# Mutating a nanobody against a bacterial DNA methyltransferase for repair

The target is a bacterial methylated-DNA--[protein]-cysteine S-methyltransferase.

Target sequence: MNQKIFQIPNFHFYFRILFNQDKLYELTFSEKKSVLIDRQLSLKIINNTRSKFGKEVKNQLSAYFNQKLTSFDIKTHYEGSEFSKKVFNEISAIPYGKTLSYKALAEKIKEPKSARAVGRASGSNKVPIIIPCHRVVGSKGELVGYSGGGGLLFKSYLQLLEKK

Starting nanobody, numbered sequentially along the chain: QVQLQESGGGLVQPGGSLRLSCSASGSTSSISFMGWYRQALGKQRELVANIASGGRALYIDSVKGRFTISRDNAKNMVYLQMNSLKPEDTAVYFCNALSLLGGGFFDSPGYWGQGTQVTVSS

Predicted starting complex, target first:
Amino acid sequence: MNQKIFQIPNFHFYFRILFNQDKLYELTFSEKKSVLIDRQLSLKIINNTRSKFGKEVKNQLSAYFNQKLTSFDIKTHYEGSEFSKKVFNEISAIPYGKTLSYKALAEKIKEPKSARAVGRASGSNKVPIIIPCHRVVGSKGELVGYSGGGGLLFKSYLQLLEKK
Amino acid sequence: QVQLQESGGGLVQPGGSLRLSCSASGSTSSISFMGWYRQALGKQRELVANIASGGRALYIDSVKGRFTISRDNAKNMVYLQMNSLKPEDTAVYFCNALSLLGGGFFDSPGYWGQGTQVTVSS
């Protein structure tokens, strides 16, 4: 398992990616590089700044934040419930600059009474931005977290970034 | 662990200007994003402007060209310069801050001020 820690031009915060040769497992970010370093205490994780795949992930994220990329071409890995896989597949289908409600997403996966469970699954996303959970909103288009707080400002930043 | 205090609201005529300020105190070294939201009477809170720690600012369409968000990291301040004010800008304006400490969107703490009233009326 490989990791890469990097910055994107015009941002102070750091990104960390966890990946093998062909799939992205995790995307994390912090204002402090030390927080990301502490998360890499596993003996099975190798710093790999020369991987073609890792460089491609960095390049696509850079293009996204510079508003030059509207769709990611990066394979992702998920280990977990089949319900969450369905949720992430439908989230990944939400077009750039568009949003979908938790209720509408639940209807699309044929689980119309499961909007809360969809919200919980969306919050478990290990590769945010690339699996665009920021494009899922409340029924009135409101920017609310289902747990009531953190991340709303970054979520709204990504939504505004995508509006043009 | 972060406390936000807004100031600078008030009553102003259409076409007028106001400058809102937000002071951050506490564990401010990890704040990645700051922004302004507003809530008009009987409506939901909406984003107005957002600024990253690197200074990149984004705005909703209805305020572009009229409002400017800026940030002084040394003073832990964020400002909203509001020009060419319209009656539809009348709202309570809230400062918001986000610390990105790793993980997903929902794992990072977010903080809100108590709000400052802006009233645009002739």
């Amino acid at each position: 398992m490989n990791q890469k820690i990097f910055q994107i031009p015009n941002f102070h915060f750091y990104f960390r990616i966890l990946f093998n040769q062909d799939k992205l497992y995790e995307l994390t970010f912090s204002e402090k590089k030390s927080v990301l370093i502490d998360r890499q205490l596993s003996l099975k994780i190798i710093n790999n700044t020369r991987s073609k795949f890792g460089k491609e992930v960095k390049n696509q994220l850079s293009a996204y934040f510079n508003q030059k990329l509207t769709s990611f071409d990066i394979k992702t890995h998920y280990e977990g419930s089949e319900f969450s896989k369905k949720v992430f597949n439908e989230i990944s289908a939400i077009p750039y600059g568009k949003t979908l409600s938790y209720k509408a997403l639940a209807e699309k996966i044929k689980e119309p009474k499961s909007a809360r469970a969809v919200g919980r699954a969306s919050g478990s996303n290990k590769v945010p931005i690339i699996i665009p959970c920021h494009r899922v909103v409340g029924s009135k288009g409101e920017l609310v977290g289902y747990s009531g707080g953190g991340g709303l400002l970054f979520k709204s930043y990504l939504q505004l970034l995508e509006k043009k | 662990q972060v406390q936000l205090q807004e100031s600078g609201g008030g009553l102003v005529q259409p076409g007028g200007s106001l400058r809102l300020s937000c002071s951050a105190s506490g564990s401010t070294s990890s704040i990645s994003f700051m922004g302004w939201y507003r809530q008009a009477l009987g409506k939901q809170r909406e984003l107005v402007a957002n600024i990253a720690s690197g200074g990149r600012a984004l705005y909703i369409d209805s305020v572009k060209g009229r409002f400017t968000i800026s940030r002084d990291n040394a003073k832990n301040m964020v400002y909203l310069q509001m020009n060419s004010l319209k009656p539809e800008d009348t709202a309570v304006y809230f400062c918001n801050a986000l610390s990105l400490l790793g993980g997903g969107f929902f794992d990072s703490p977010g903080y809100w001020g108590q709000g400052t009233q802006v009233t645009v009326s002739s």

All structures and outcomes here are computed predictions, and none has been checked by experiment.

## L100F

What happens when L100, in the nanobody's CDR3, becomes phenylalanine? The modelled interaction gets weaker. The leucine rests against target F29 and F154 while its backbone hydrogen-bonds to S30 and E31. The candidate cannot be placed reliably, so there are no new contacts to explain why a similarly hydrophobic ring fares worse here. The starting sequence remains the working design.

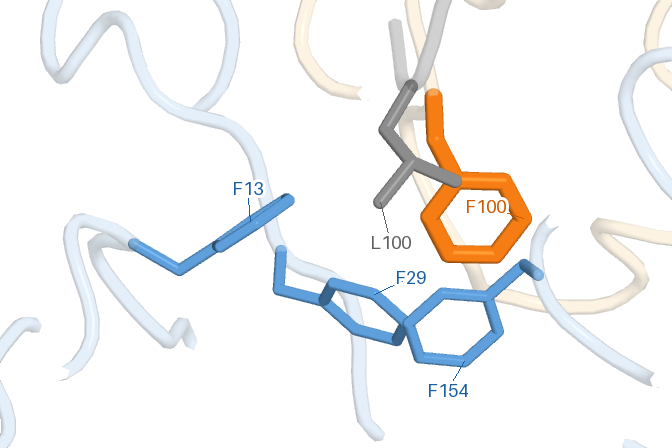
L100F near target F13, F29 and F154, with the old side chain gray, the new one orange and target residues blue. Here and below, any dashes link polar atoms that lie close in one sampled model; the text follows the consensus of the predictions, so the two can differ.

## R56F, L100F and S108A

How does L100F fare alongside R56F in CDR2 and S108A in CDR3? This candidate is expected to be a weaker binder than the start. R56 hydrogen-bonds to target Q67 and the backbone of F65, which phenylalanine's side chain cannot do, while S108 only grazes G150 and G151. No dependable pose emerges. Since L100F alone is already a setback, the result says little about the other two mutations.

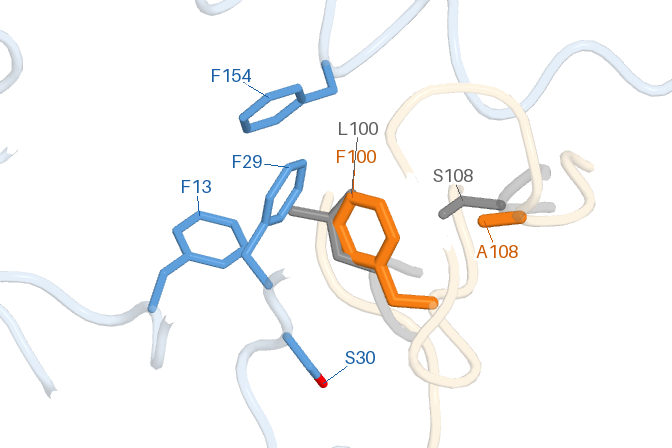
L100F and S108A, with target F13, F29, S30 and F154.

## F33D, L58F and F106Y

What follows from combining F33D in CDR1, L58F in CDR2 and F106Y in CDR3? The modelled interaction weakens, and the start is retained. Nanobody F33 lies against target F13, L153, F154 and Y157; L58 meets Y157, L160 and L161; F106 meets G123 and Y146. Putting aspartate's charge into a hydrophobic cluster is a plausible cost, but with simultaneous changes and an uncertain pose, no single mutation can be blamed.

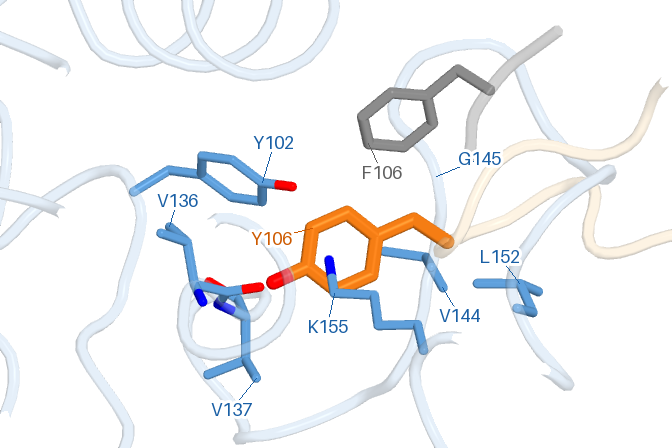
F106Y overlaid on the earlier pose, near target Y102, V136, V137 and V144.

## P109A

Does it matter whether CDR3 position 109 is proline or alanine? With alanine the modelled interaction gets much stronger, and this candidate becomes the working design. Either residue only brushes target G150. The gains lie elsewhere: nanobody S53 now lies against target H12, F105 against K155, and S108 against G150. Proline restricts the backbone, so removing it may let the loop settle more favorably.

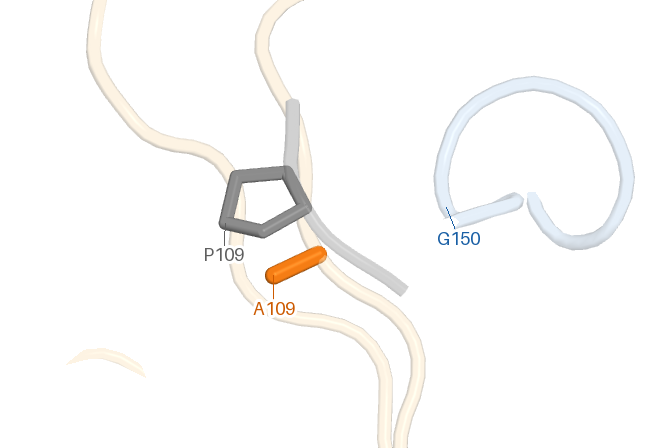
P109A beside target G150.

## R56F

What does R56F do by itself, with A109 in place? It gives what is expected to be a stronger binder, and is carried forward. In the working design, the arginine touches target F11 and hydrogen-bonds to N66, Q67 and the backbone of F65. Phenylalanine gives up those bonds and nestles against N10, F11, N66 and Q67. A broad, flat ring seems to suit this patch better than a flexible charged chain, even though several neighbors are polar.

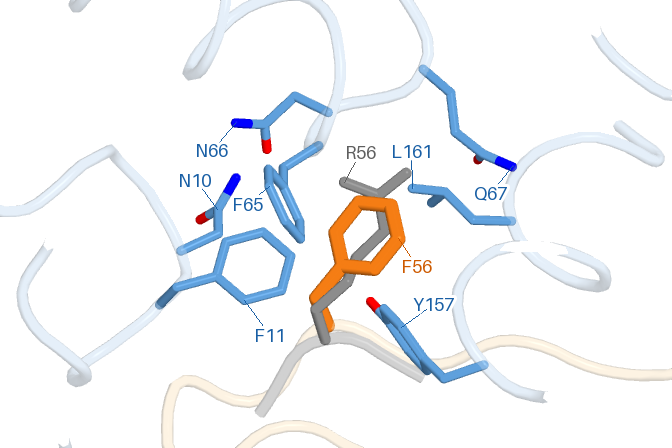
R56F among target N10, F11, F65, N66 and Q67.

## Y59S

What is the effect of shrinking CDR2's Y59 to serine? The modelled interaction stays about the same, so the tyrosine is kept. Both side chains make only glancing contact with target L160, suggesting that the ring contributes little. Nanobody F56 picks up target L161, while L100 loses its backbone bond to E31 and D107 its salt bridge to R39, with no clear net effect.

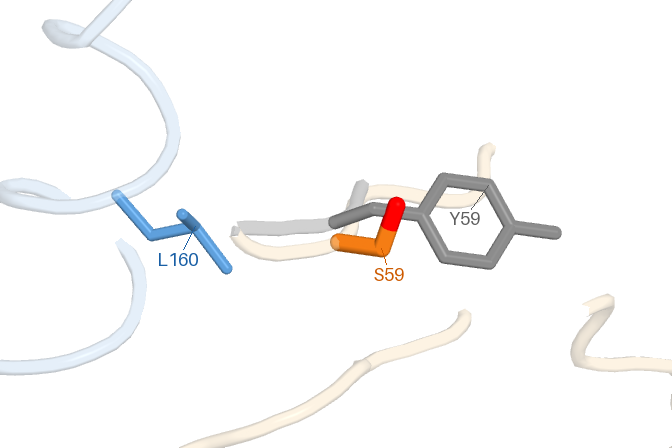
Y59S beside target L160.

## G54N

How does the design respond to asparagine in place of G54 in CDR2? It is expected to be a much weaker binder, and the glycine stays. G54 skims target N10, F11 and H12. The asparagine presses on N10 and hydrogen-bonds to its backbone, and nanobody L101 gains a backbone bond to target S30. However, nanobody F56 loses its contacts with N10, F11 and N66. The added side chain probably displaces that ring, costing more than the new bonds return.

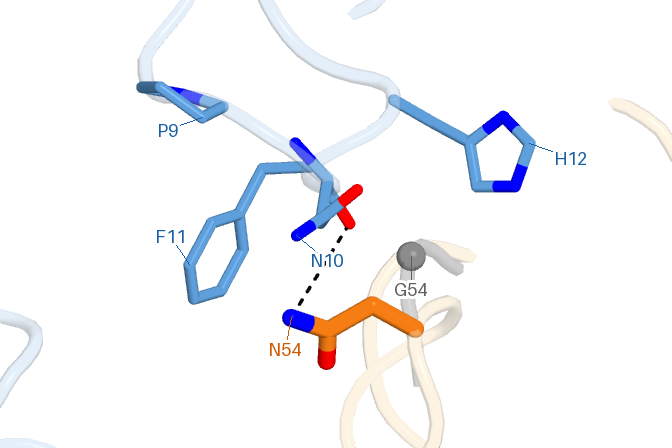
G54N next to target P9, N10, F11 and H12.

## G103Y, F105L and G110H

What do G103Y, F105L and G110H do together in CDR3? The modelled interaction gets far weaker, and none is adopted. Nanobody F105 occupies a pocket lined by target F29, P128, C133, H134, Y146, F154 and L158. G103 lies lightly against T28, F29 and R39, and G110 against G149, G150 and L153. Large side chains replacing these glycines could crowd the interface or reshape the loop, but the candidate has no trustworthy pose to show this.

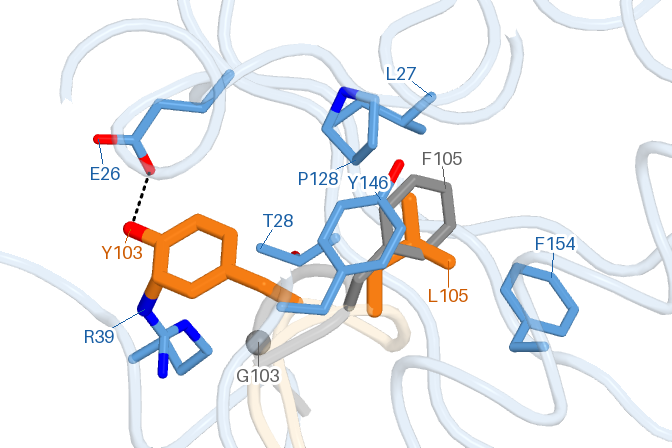
F105L and G103Y, with target T28, R39, P128, Y146 and F154.

## F105A

What if F105 alone is cut back to alanine? The modelled interaction is essentially unchanged, and the working design keeps F105. Alanine gives up the pocket contacts, only grazing target N125 and P128. The neighboring nanobody F106 leaves G123 and takes over contacts with P128, C133 and F154, while the D107 salt bridge disappears. One ring apparently substitutes for the other, which also makes loss of the F105 ring an unlikely sole cause of the previous result.

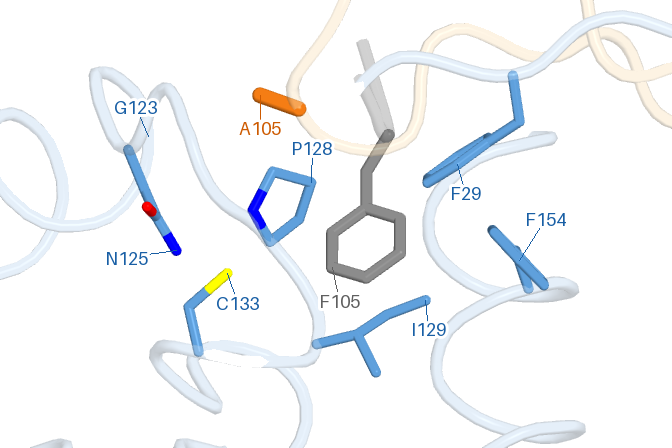
F105A with target F29, N125, P128, C133 and F154.

## L58M, L100R and G110L

Where does combining L58M in CDR2 with L100R and G110L in CDR3 lead? The candidate is expected to be a far weaker binder and is set aside. Its placement is unresolved. Methionine keeps position 58 hydrophobic opposite target Y157, L160 and L161, but arginine brings charge to a position that contacts F13, F29 and F154. Leucine adds bulk where G110 skims G149, G150 and L153. Either of the latter changes could be costly, and their effects cannot be separated.

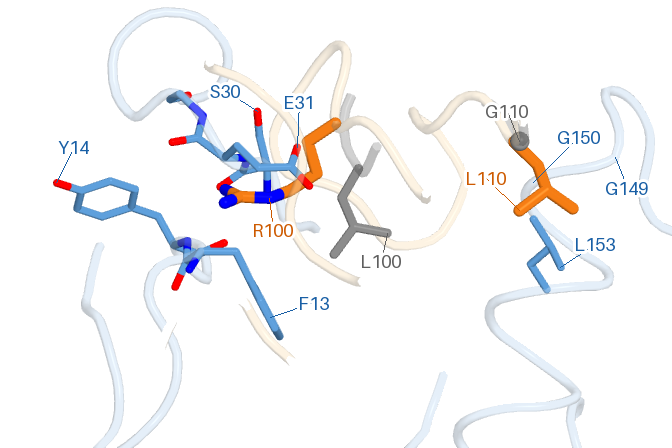
L100R and G110L overlaid on the earlier pose, near target F13, S30, E31, G149, G150 and L153.

## G104R

What comes of giving CDR3's G104 an arginine side chain? The modelled interaction holds roughly steady, and the mutation is not kept. Glycine brushes target T28 and F29, and arginine only brushes F29, finding no charged partner. The backbone bond to F29 passes from nanobody G102 to G103, and L101 gains one to S30. Nanobody L47 loses target S156, and D107 loses R39. The loop seems to accommodate the long side chain without profiting from it.

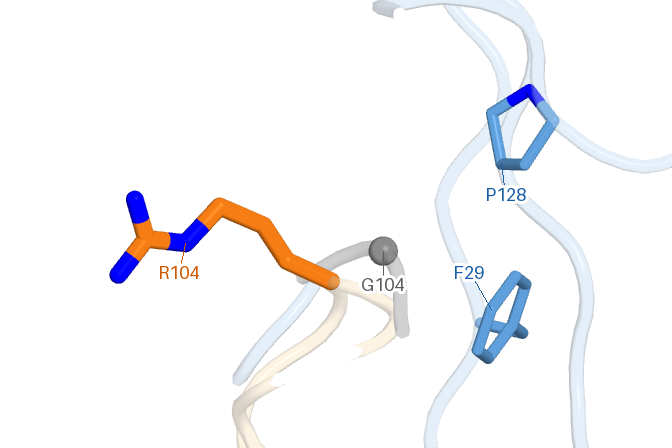
G104R near target F29 and P128.

## L100F, L101I and D107G

How do L100F, L101I and D107G perform together in CDR3? The modelled interaction gets stronger, and all three enter the working design. Like the leucine, F100 contacts target F13, F29 and F154, with backbone bonds to S30 and E31. Whereas L101 had only marginal contacts, I101 leans on K32 and bonds through its backbone to E31. G107 gives up the R39 salt bridge and has no lasting partner.

Nanobody G104 now forms backbone bonds to target T28 and F29, replacing G102's bond to F29, and F105 trades C133 and H134 for G151. The loop may fit the target's strand better, though no one mutation can take the credit. L100F was unfavorable in the starting design, so its value may depend on the surrounding sequence.

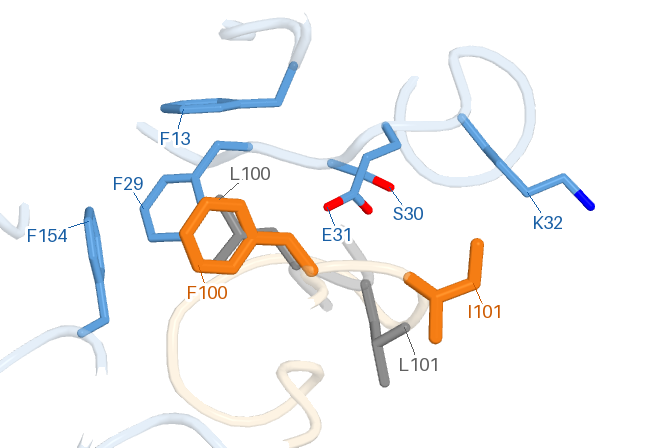
L100F and L101I with target F13, F29, S30, E31, K32 and F154.

## L98Y

What does tyrosine do in place of L98 in CDR3? The result is expected to be a weaker binder, so leucine remains. L98 fits against target G150, L153 and F154, and tyrosine retains only L153 and F154. Nanobody S32 shifts its packing from target F13 to E31, while F56 gains L161 and F100 gains packing against E31. The larger ring, with its polar tip, may fit this helical surface less snugly and nudge its neighbors.

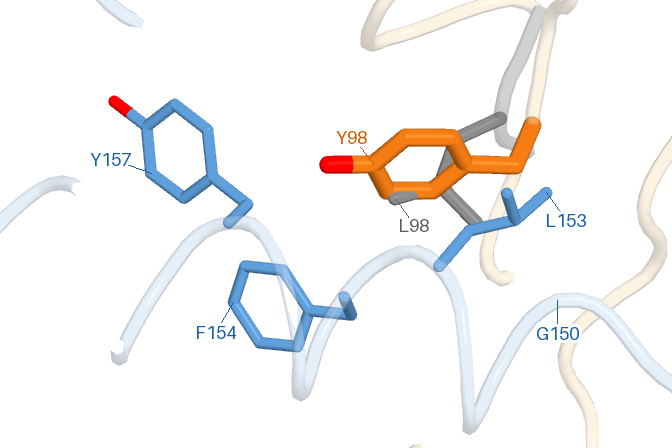
L98Y against target G150, L153, F154 and Y157.

## L58D

What happens when CDR2's L58 becomes aspartate? The modelled interaction gets much weaker, and the mutation is dropped. Leucine covers Y157, L160 and L161 on a target helix, whereas the candidate finds no convincing pose. Aspartate is shorter and charged, so it probably sacrifices that hydrophobic contact and is costly to shield from water.

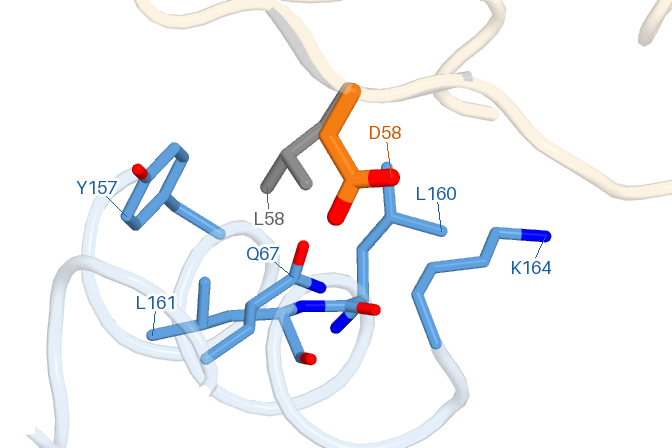
L58D overlaid on the earlier pose, near target Q67, Y157, L160, L161 and K164.

## F100L, G102D and G110L

How does CDR3 respond to F100L, G102D and G110L? This candidate is expected to be a much weaker binder, leaving the working design unchanged. Leucine returns to the site against target F13, F29 and F154, aspartate replaces a glycine grazing V35, and another leucine replaces the glycine near G149, G150 and L153. The pose is too uncertain to interpret. Since L100 served in earlier working designs, the glycine replacements are likelier causes. Each candidate altering G110 has fared much worse, though always with other mutations present.

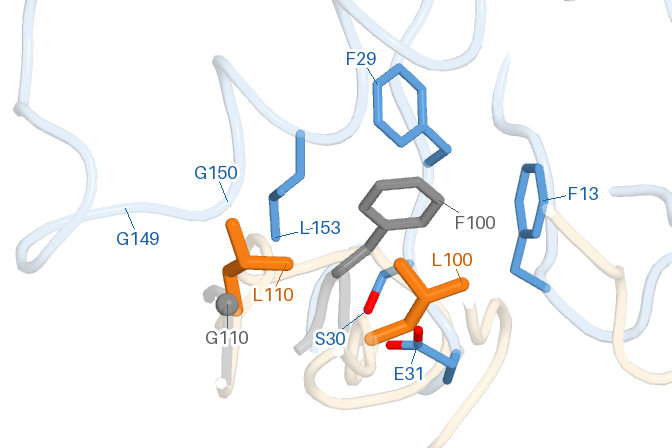
F100L and G110L overlaid on the earlier pose, near target F13, F29, G149, G150 and L153.

## F100N

What does asparagine do at CDR3 position 100? The modelled interaction weakens sharply, so F100 is retained. No reliable placement is found for this candidate. Asparagine could in principle make the same backbone bonds to target S30 and E31, but its small polar side chain is a poor partner for F13, F29 and F154. This suggests that the position needs hydrophobic contact as well as backbone pairing.

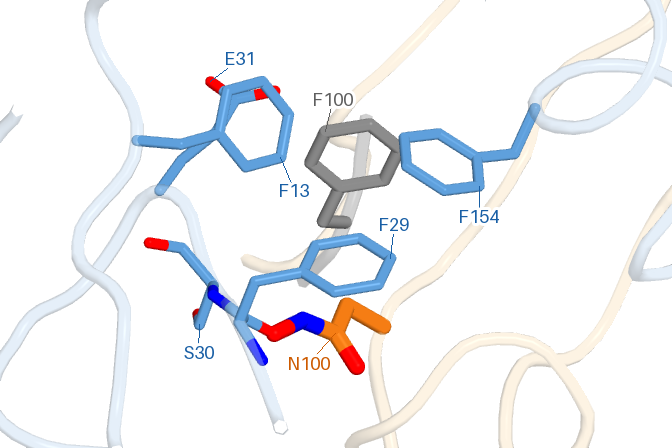
F100N with target F13, F29, S30, E31 and F154.

## G104D

What changes when G104 in CDR3 becomes aspartate? The candidate is expected to be a weaker binder and is not adopted. Aspartate forms a salt bridge with target R39 but loses glycine's backbone bonds to T28 and F29. Nanobody G103 picks up the F29 bond, yet I101 loses E31 and K32, and F105 loses G151. The salt bridge apparently fails to repay the rearrangement. Arginine was tolerated here earlier, before G104 had acquired those backbone bonds.

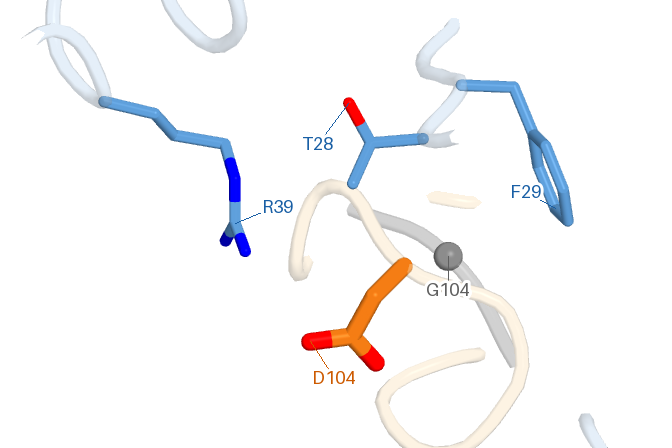
G104D with target T28, F29 and R39.

## The resulting design and the target's preferences

The best design overall carries R56F, L100F, L101I, D107G and P109A. It has a confidently modelled interface and is expected to be a much stronger binder than the start.

Final sequence: QVQLQESGGGLVQPGGSLRLSCSASGSTSSISFMGWYRQALGKQRELVANIASGGFALYIDSVKGRFTISRDNAKNMVYLQMNSLKPEDTAVYFCNALSFIGGGFFGSAGYWGQGTQVTVSS

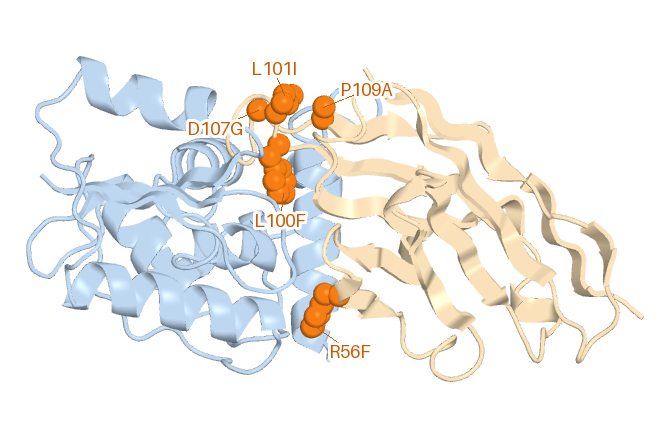
The whole final complex, with the target pale blue, the nanobody pale orange and side chains that differ from the start as orange spheres.

The predictions favor hydrophobic coverage of the target's aromatic residues and the helix running from L153 to L161. Nanobody F33 meets target F11, F13, F154 and Y157, while leucines at 58 and 98 fit along the helix. Position 100 favors a hydrophobic side chain against F13, F29 and F154, with leucine or phenylalanine depending on context. The patch around target P128 and F154 takes a ring from nanobody position 105, although F106 can apparently stand in.

In CDR2, the models favor phenylalanine at 56 against target N10, F11, N66 and Q67, with glycine at 54 leaving it room. In CDR3, they favor alanine over proline at 109, and backbone bonds from positions 100, 101 and 104 to the target stretch from T28 to E31.

The changes they disfavor are charge at nanobody position 58, a small polar residue at 100, tyrosine at 98 and asparagine at 54. Bulk at 110 is also suspect, though never tested alone. A salt bridge to target R39 appears dispensable, and not worth gaining at the expense of the loop's backbone pairing.